# Shaping a minibinder for a MoaF-like domain

A tryptophan, flanked by a methionine and a leucine, gives this site a greasy patch on an otherwise rather acidic surface. The target is a MoaF-like domain-containing protein from Bacillota, and the binder is a 68-residue minibinder that meets it with two helices.

Target sequence: MTMYEKLNGKQLEVKYETGAHYRMTYLSENELKWEALSEVAEGEATTGTEPYWAYEVAEGIYHIDWIEQDGMTAAQTVDFNKLQATAFLTWGDESERGGRGKILMHGTITVIG

Starting binder: GKMTLADLIAQLQRLAARLQRIIREARREMENAKSPRERQRAKEFLQFQVYRLKRRAQRLVAQYRRQQ

Folding the sequences together gives this model.
């Protein structure tokens, strides 16, 4: 079962331990939309639409990857059985190992709809 | 609508205000961290947020320059 099929038109909210909070919409088999639900500056929009790759690695457990146009890369695991997510994010940073900044975040998910 | 210089300045000022809030929040998180791992994670999250704001500012400036 693909990620798109699993959500069946519903949305996925992810809340990380850092306080980061996103709403994810899987628009098709290969495109997702993310929306920041954390506080934003007045007049600021924090959404994006990205091509993604996903695979069901075990029953109800998905690995999802995407690369944003500025090179920020996300590798995420979503567990629908435990309602948990883990995200590895990496971006360009010349001062870091391999020229990449990174963060590994853990959070919970909620299916909306 | 074509972005004016005033529009650009206003948008950059809003990003600067957001950056100031993000830095204050990160400082609190690092000061309140219960372990070196938590402190490092707060630092990395700050670095991520700064990266995102810098890229947004760069895109705004590029948009303005293209319209001139």
């Amino acid at each position: 079962m693909t990620m798109y099929e699993k959500l069946n038109g519903k949305q996925l909210e992810v809340k990380y331990e850092t306080g980061a909070h996103y709403r994810m919409t899987y628009l098709s088999e290969n495109e997702l939309k993310w929306e920041a639900l954390s506080e934003v500056a007045e007049g600021e929009a924090t959404t994006g639409t990205e091509p993604y790759w996903a695979y069901e690695v075990a029953e109800g457990i998905y690995h999802i990857d995407w690369i944003e146009q500025d090179g920020m890369t996300a590798a995420q695991t979503v567990d629908f059985n435990k309602l948990q997510a883990t995200a590895f994010l990496t971006w360009g940073d010349e001062s870091e190992r391999g020229g990449r900044g990174k963060i590994l975040m853990h959070g919970t998910i909620t299916v909306i709809g | 609508g074509k972005m004016t210089l005033a529009d650009l300045i206003a948008q950059l000022q809003r990003l600067a205000a957001r950056l100031q809030r993000i830095i204050r929040e990160a400082r609190r998180e690092m000061e309140n961290a219960k372990s070196p791992r938590e402190r490092q994670r707060a630092k990395e999250f700050l670095q991520f947020q700064v990266y995102r704001l810098k890229r947004r500012a760069q895109r705004l400036v590029a948009q303005y320059r293209r319209q001139q």

All structures and binding effects here are predicted by computer, not measured in a laboratory.

The tryptophan is target W91. At the start, the binder's second helix sets F48 against target M72, L89 and W91, and F45 against target T18, A20 and I103. Its first helix follows the target loop around A41 and E42. Each mutant is made from, and compared with, the incumbent, the best design so far.

## R21→K and R41→K

Together, R21→K and R41→K likely leave complex formation unaffected, and the incumbent stays. Neither residue at binder position 21 holds a steady contact. On the second helix, K41 keeps the arginine's salt bridge to target E17 but leaves target T18 and I103, apparently at little cost.

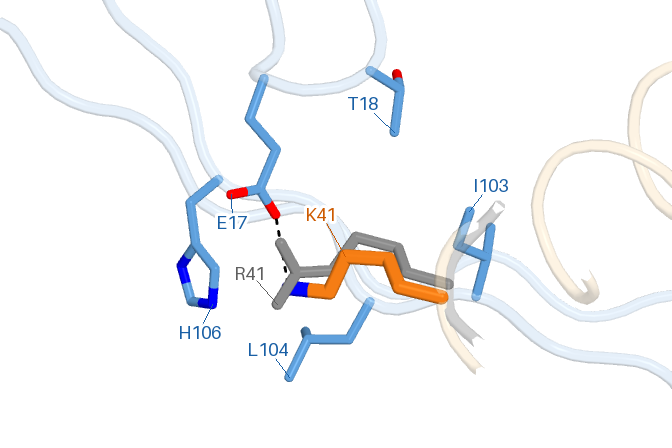
Binder R41→K near target E17, T18 and I103, with the old side chain gray, the new one orange and target residues blue. In every panel, a dashed line is a polar contact in that particular model; only those that persist from model to model count as bonds in the text.

## R56→H

Modeling suggests that, upon R56→H, the binder retains its affinity. This second-helix position trades a salt bridge with target E44 for contact with target G43 and E44. The exchange seems even, and the mutation is not kept.

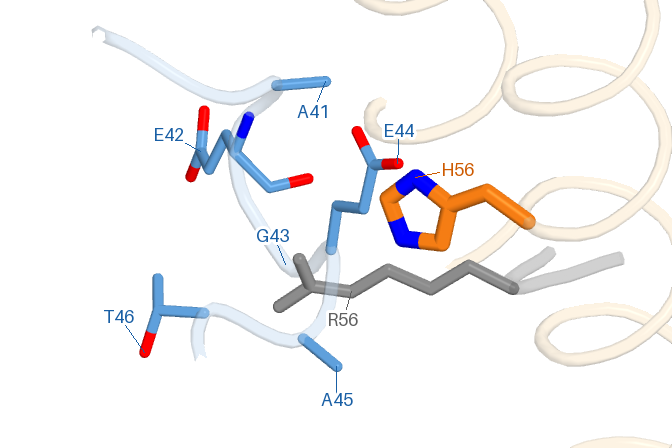
Binder R56→H beside target G43 and E44.

## R18→F

R18→F in the binder is expected to raise affinity. The arginine touches target A41 and pairs with target E44, whereas the phenylalanine lies along target E39, V40 and A41. Binder R21 also gains a salt bridge to target E39. Exposed ion pairs compete with water, so covering more of the loop with a ring may be the better bargain. This mutant becomes the incumbent.

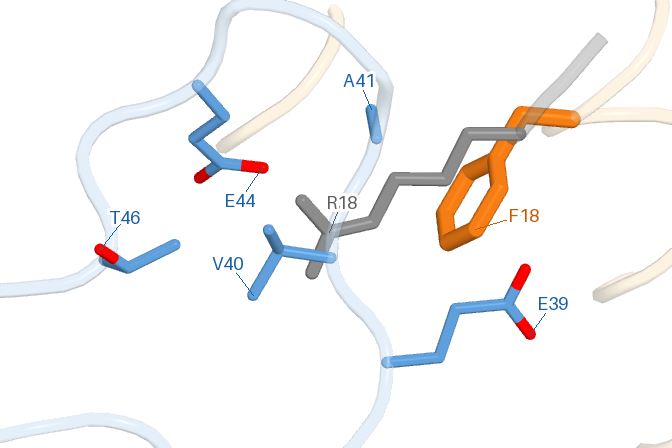
Binder R18→F with target E39, V40, A41 and E44.

## R21→K

If R21→K were made now, predicted binding would probably be untouched. Lysine preserves the salt bridge from the first helix to target E39, so either cation seems to serve. The incumbent stands.

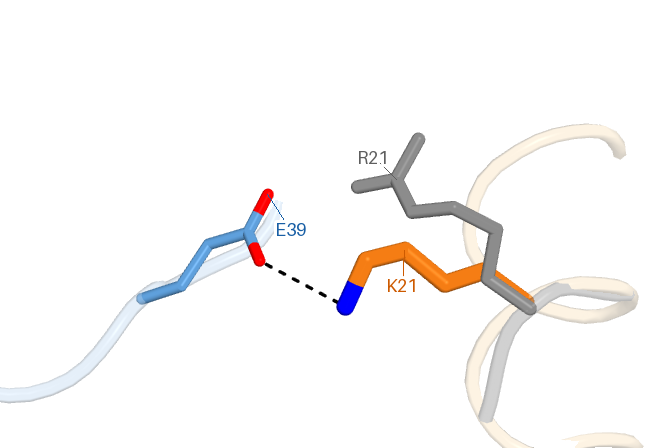
Binder R21→K next to target E39.

## E44→D

Binder E44→D appears to have no effect on modeled binding, and is set aside. The shorter acid still pairs with target K102 and touches target I103. Binder F45 loses a contact with target M105, without evident penalty.

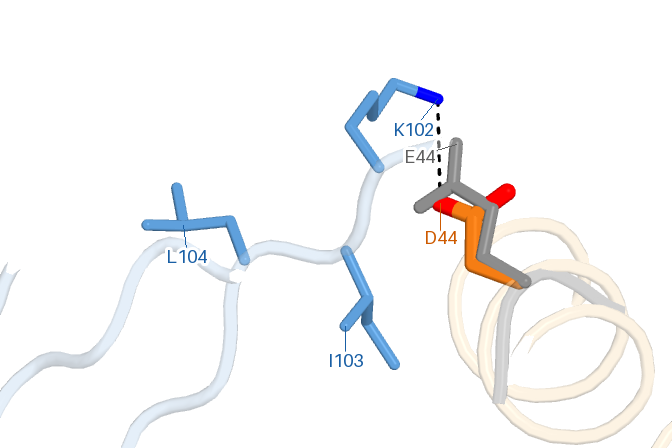
Binder E44→D with target K102, I103 and L104.

## F45→Y, Q49→R and R55→K

F45→Y, Q49→R and R55→K together likely favor complex formation by a large margin, and all are carried forward. On the second helix, Y45 covers the same target T18, A20, I103 and M105 as phenylalanine. R49 grazes target E39, where glutamine has no steady partner, and position 55 brushes target D70 before and after. Added positive charge may suit this acidic surface, but the contacts do not explain so large a gain, and no mutation can be singled out.

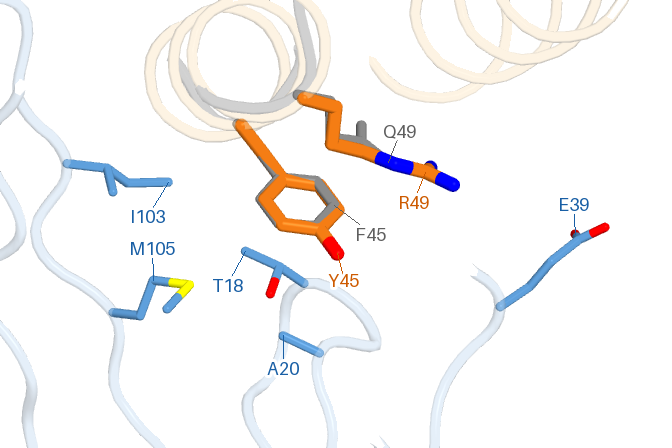
Binder F45→Y and Q49→R with target T18, A20, E39, I103 and M105.

## L15→T, F18→L and E44→Q

Modeling suggests that, upon L15→T, F18→L and E44→Q, the binder loses much of its affinity, so the incumbent stays. T15 gives up a faint touch on target A41 and E42, while L18 meets target A41 and E44 but leaves E39 and V40. Uncharged binder Q44 loses the salt bridge to target K102. Farther off, binder Y51 shifts from target D70 toward G92, and binder R52 parts from target E44. Any of the mutations could contribute.

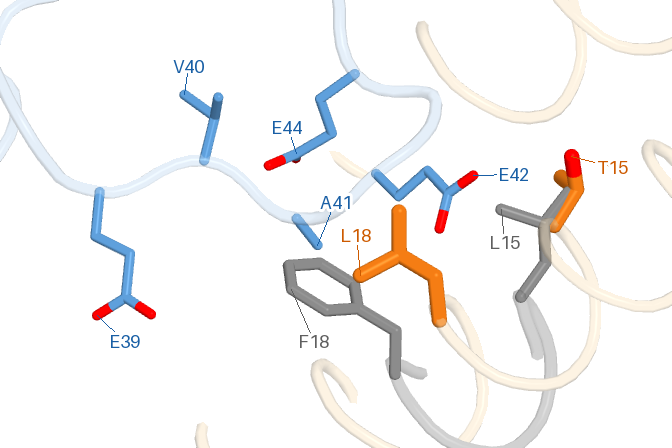
Binder F18→L and L15→T along the target loop from E39 to E44.

## R21→K and Y45→M

R21→K with Y45→M is expected to lower affinity sharply, and is discarded. K21 still pairs with target E39 and is neutral alone, which points toward the methionine. M45 touches target T18 and I103 but not A20 or M105, suggesting that a flexible chain fills this surface less well than a ring. Binder Y51 also leaves target D70, while binder R52 switches from target E44 to D70.

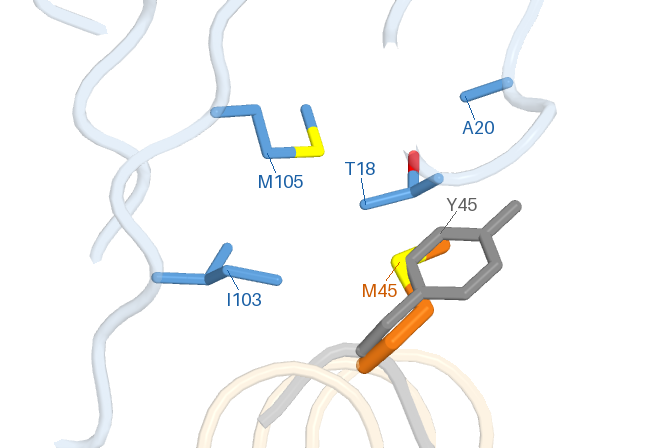
Binder Y45→M with target T18, A20, I103 and M105.

## F18→S and R21→E

If F18→S and R21→E were made, predicted binding would probably be about the same, so the incumbent remains. The ring's contacts and the salt bridge to target E39 vanish, and E21 only skims target A41. However, S18 hydrogen-bonds to the backbone of target E42, binder L15 reaches target G43, and binder I22 meets target A41 and E44. This alternative fit may compensate, even though binder Y51 and R52 release target D70 and E44, respectively.

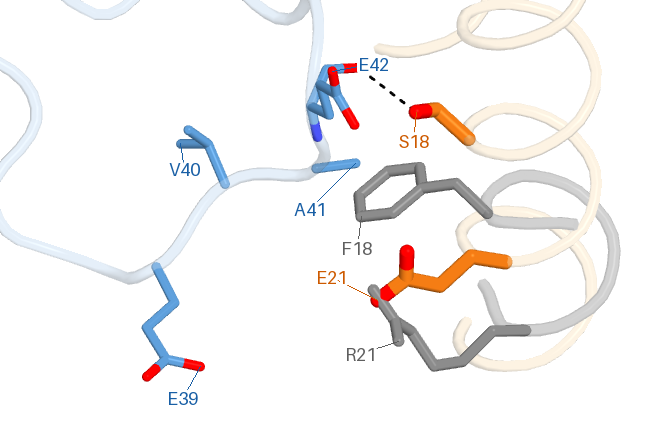
Binder F18→S and R21→E with target E39, V40, A41 and E42.

## R21→K and R41→L

R21→K with R41→L appears to improve modeled binding, giving a new incumbent. K21 keeps its pairing with target E39, so the leucine is the likelier cause. L41 rests against target E17, T18 and I103, and binder R37 takes over the salt bridge to target E17. The binder plausibly gains a snug hydrophobic contact without sacrificing the ion pair.

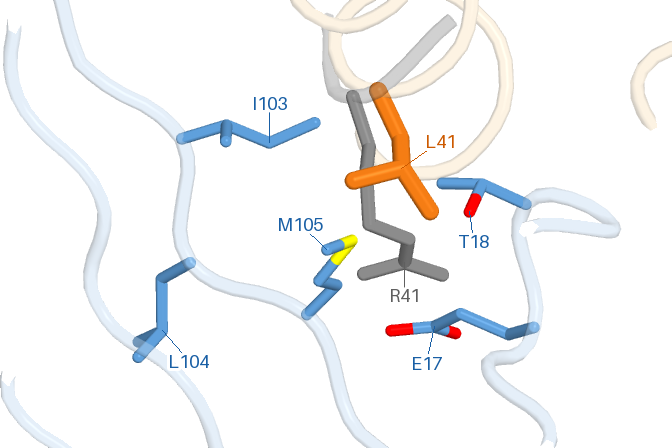
Binder R41→L with target E17, T18 and I103.

## R37→K, E44→P and K55→T

R37→K, E44→P and K55→T likely disfavor complex formation strongly, and none is kept. K37 still pairs with target E17, and T55 still touches target D70. P44 stays by target I103 but loses the salt bridge to target K102, and binder Y51 loses its hydrogen bond to target D70. Proline lacks the backbone hydrogen that a helix needs, making it a reasonable suspect, though it is not tested alone.

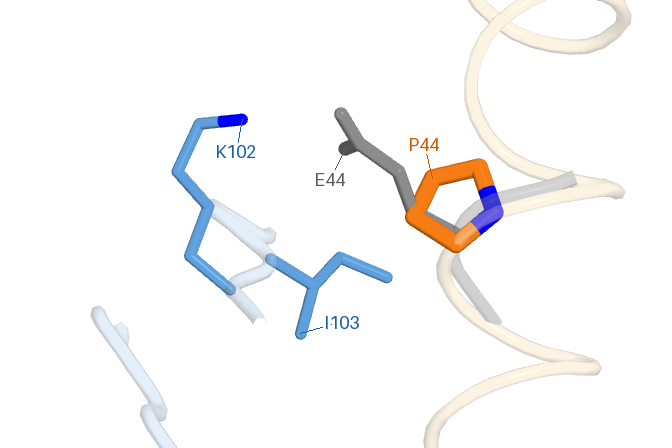
Binder E44→P beside target K102 and I103.

## F18→K and R37→Y

Modeling suggests that, upon F18→K and R37→Y, the binder loses affinity, and the incumbent holds. K18 contacts target A41 and E44 in place of the ring's run along E39, V40 and A41. Y37 reduces the salt bridge with target E17 to a hydrogen bond, and binder Y51 loses its bond to target D70. Either mutation could be responsible.

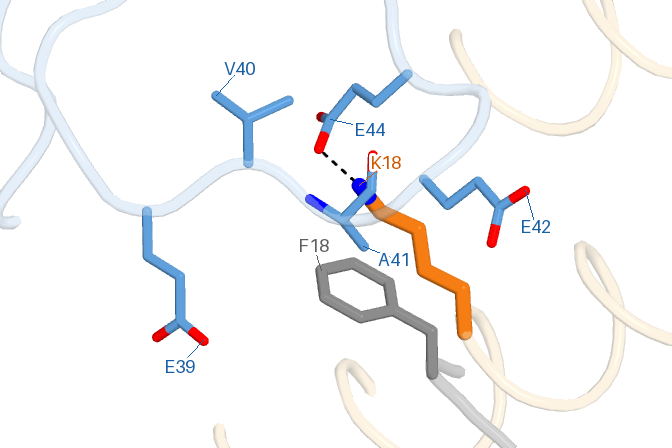
Binder F18→K along the target loop from E39 to E44.

## L41→Y and Y45→Q

L41→Y with Y45→Q is expected to lower affinity greatly, and is dropped. Y41 keeps target T18 and I103, leaves E17 and hydrogen-bonds to the backbone of target L104. Q45 bonds to the backbone of target T18 but abandons A20 and I103. Binder F18 also slips off target E39, and binder Y51 moves from target D70 toward G92. The new polar bonds seem a poor substitute for hydrophobic cover.

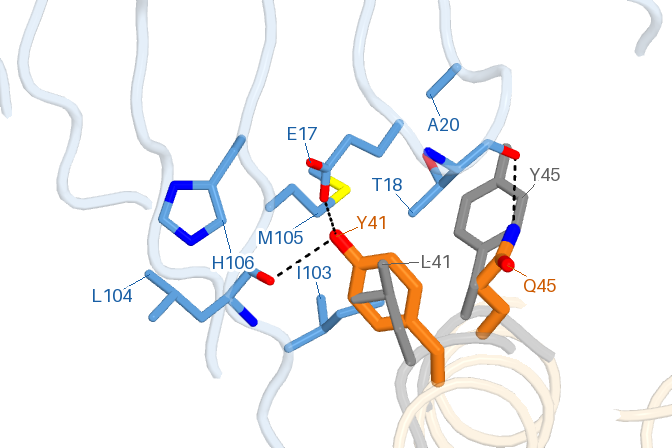
Binder L41→Y and Y45→Q with target E17, T18, A20, I103 and L104.

## L41→R, Y45→F and K55→R

If L41→R, Y45→F and K55→R were made, restoring those starting residues, predicted binding would probably be compromised. R41 reclaims the salt bridge to target E17 at binder R37's expense. F45 keeps the tyrosine's contacts and adds target M105, and R55 forms a salt bridge with target D70. These respectable contacts do not explain the decline, although it fits a preference for leucine at 41. The incumbent stays.

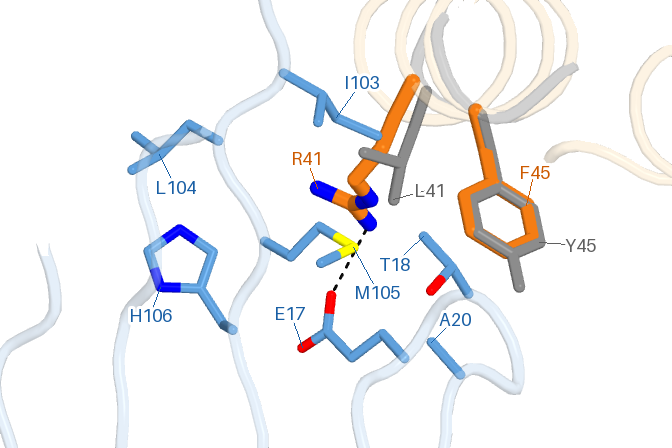
Binder L41→R and Y45→F with target E17, T18, A20, I103 and M105.

## R14→Y and R56→H

R14→Y with R56→H appears to improve modeled binding, and both are adopted. On the first helix, Y14 exchanges a salt bridge with target E42 for contact with target A41 and E42 and a hydrogen bond to the E42 backbone. H56 loses a bond to the target G43 backbone but lies against G43 and E44. Binder R49 now engages both the side chain and backbone of target E39. Since R56→H is neutral in an earlier background, the tyrosine may matter more.

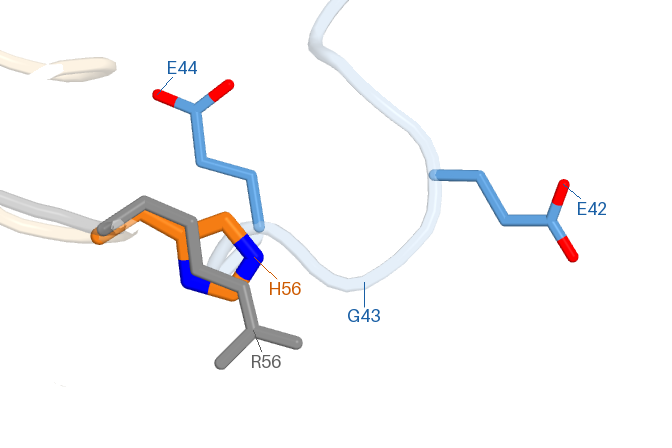
Binder R56→H with target E42, G43 and E44.

## F48→Y

F48→Y likely leaves complex formation unaffected, and is not kept. The ring remains against target M72, L89 and W91, its hydroxyl bonds to target Y22, and binder R52 pairs with target E44. The new hydrogen bond may merely repay the cost of taking a hydroxyl out of water.

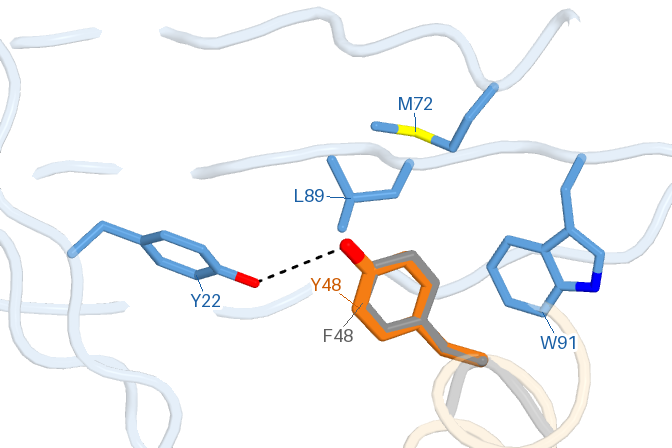
Binder F48→Y with target Y22, M72, L89 and W91.

## What this target wants

The best design carries R14→Y, R18→F, R21→K, R41→L, F45→Y, Q49→R, R55→K and R56→H, and is predicted to bind far better than the start, with a confidently modeled interface.

Final binder: GKMTLADLIAQLQYLAAFLQKIIREARREMENAKSPRERQLAKEYLQFRVYRLKKHAQRLVAQYRRQQ

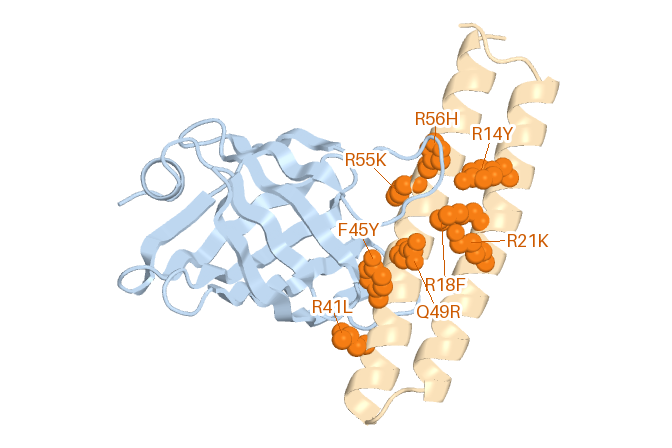
The final complex, with the target pale blue, the binder pale orange and side chains that differ from the start as orange spheres.

The predictions favor a hydrophobic stripe on the binder's second helix: leucine at 41 against target T18 and I103, a ring at 45 (tyrosine in the best designs) over target T18, A20 and I103, and either phenylalanine or tyrosine at 48 against target M72, L89 and W91. Binder Y51, never mutated, joins target W91 and D70. Its hydrogen bond to D70 disappears in most declining mutants, but also in a neutral one.

On the first helix, they favor rings at binder positions 14 and 18 along the target's E39 to E42 loop, although S18 paired with E21 does about as well as F18 with R21. Around the edges they favor complementary charges: binder R37 for target E17, binder R49 and a cation at 21 for target E39, and either acid at binder 44 for target K102.

The changes to avoid, all seen only in combinations, are replacing the ring at binder 45 with methionine or glutamine, removing the acid at binder 44, especially for proline, and putting leucine or lysine at binder 18. An extra hydrogen bond or salt bridge does not by itself ensure better predicted binding.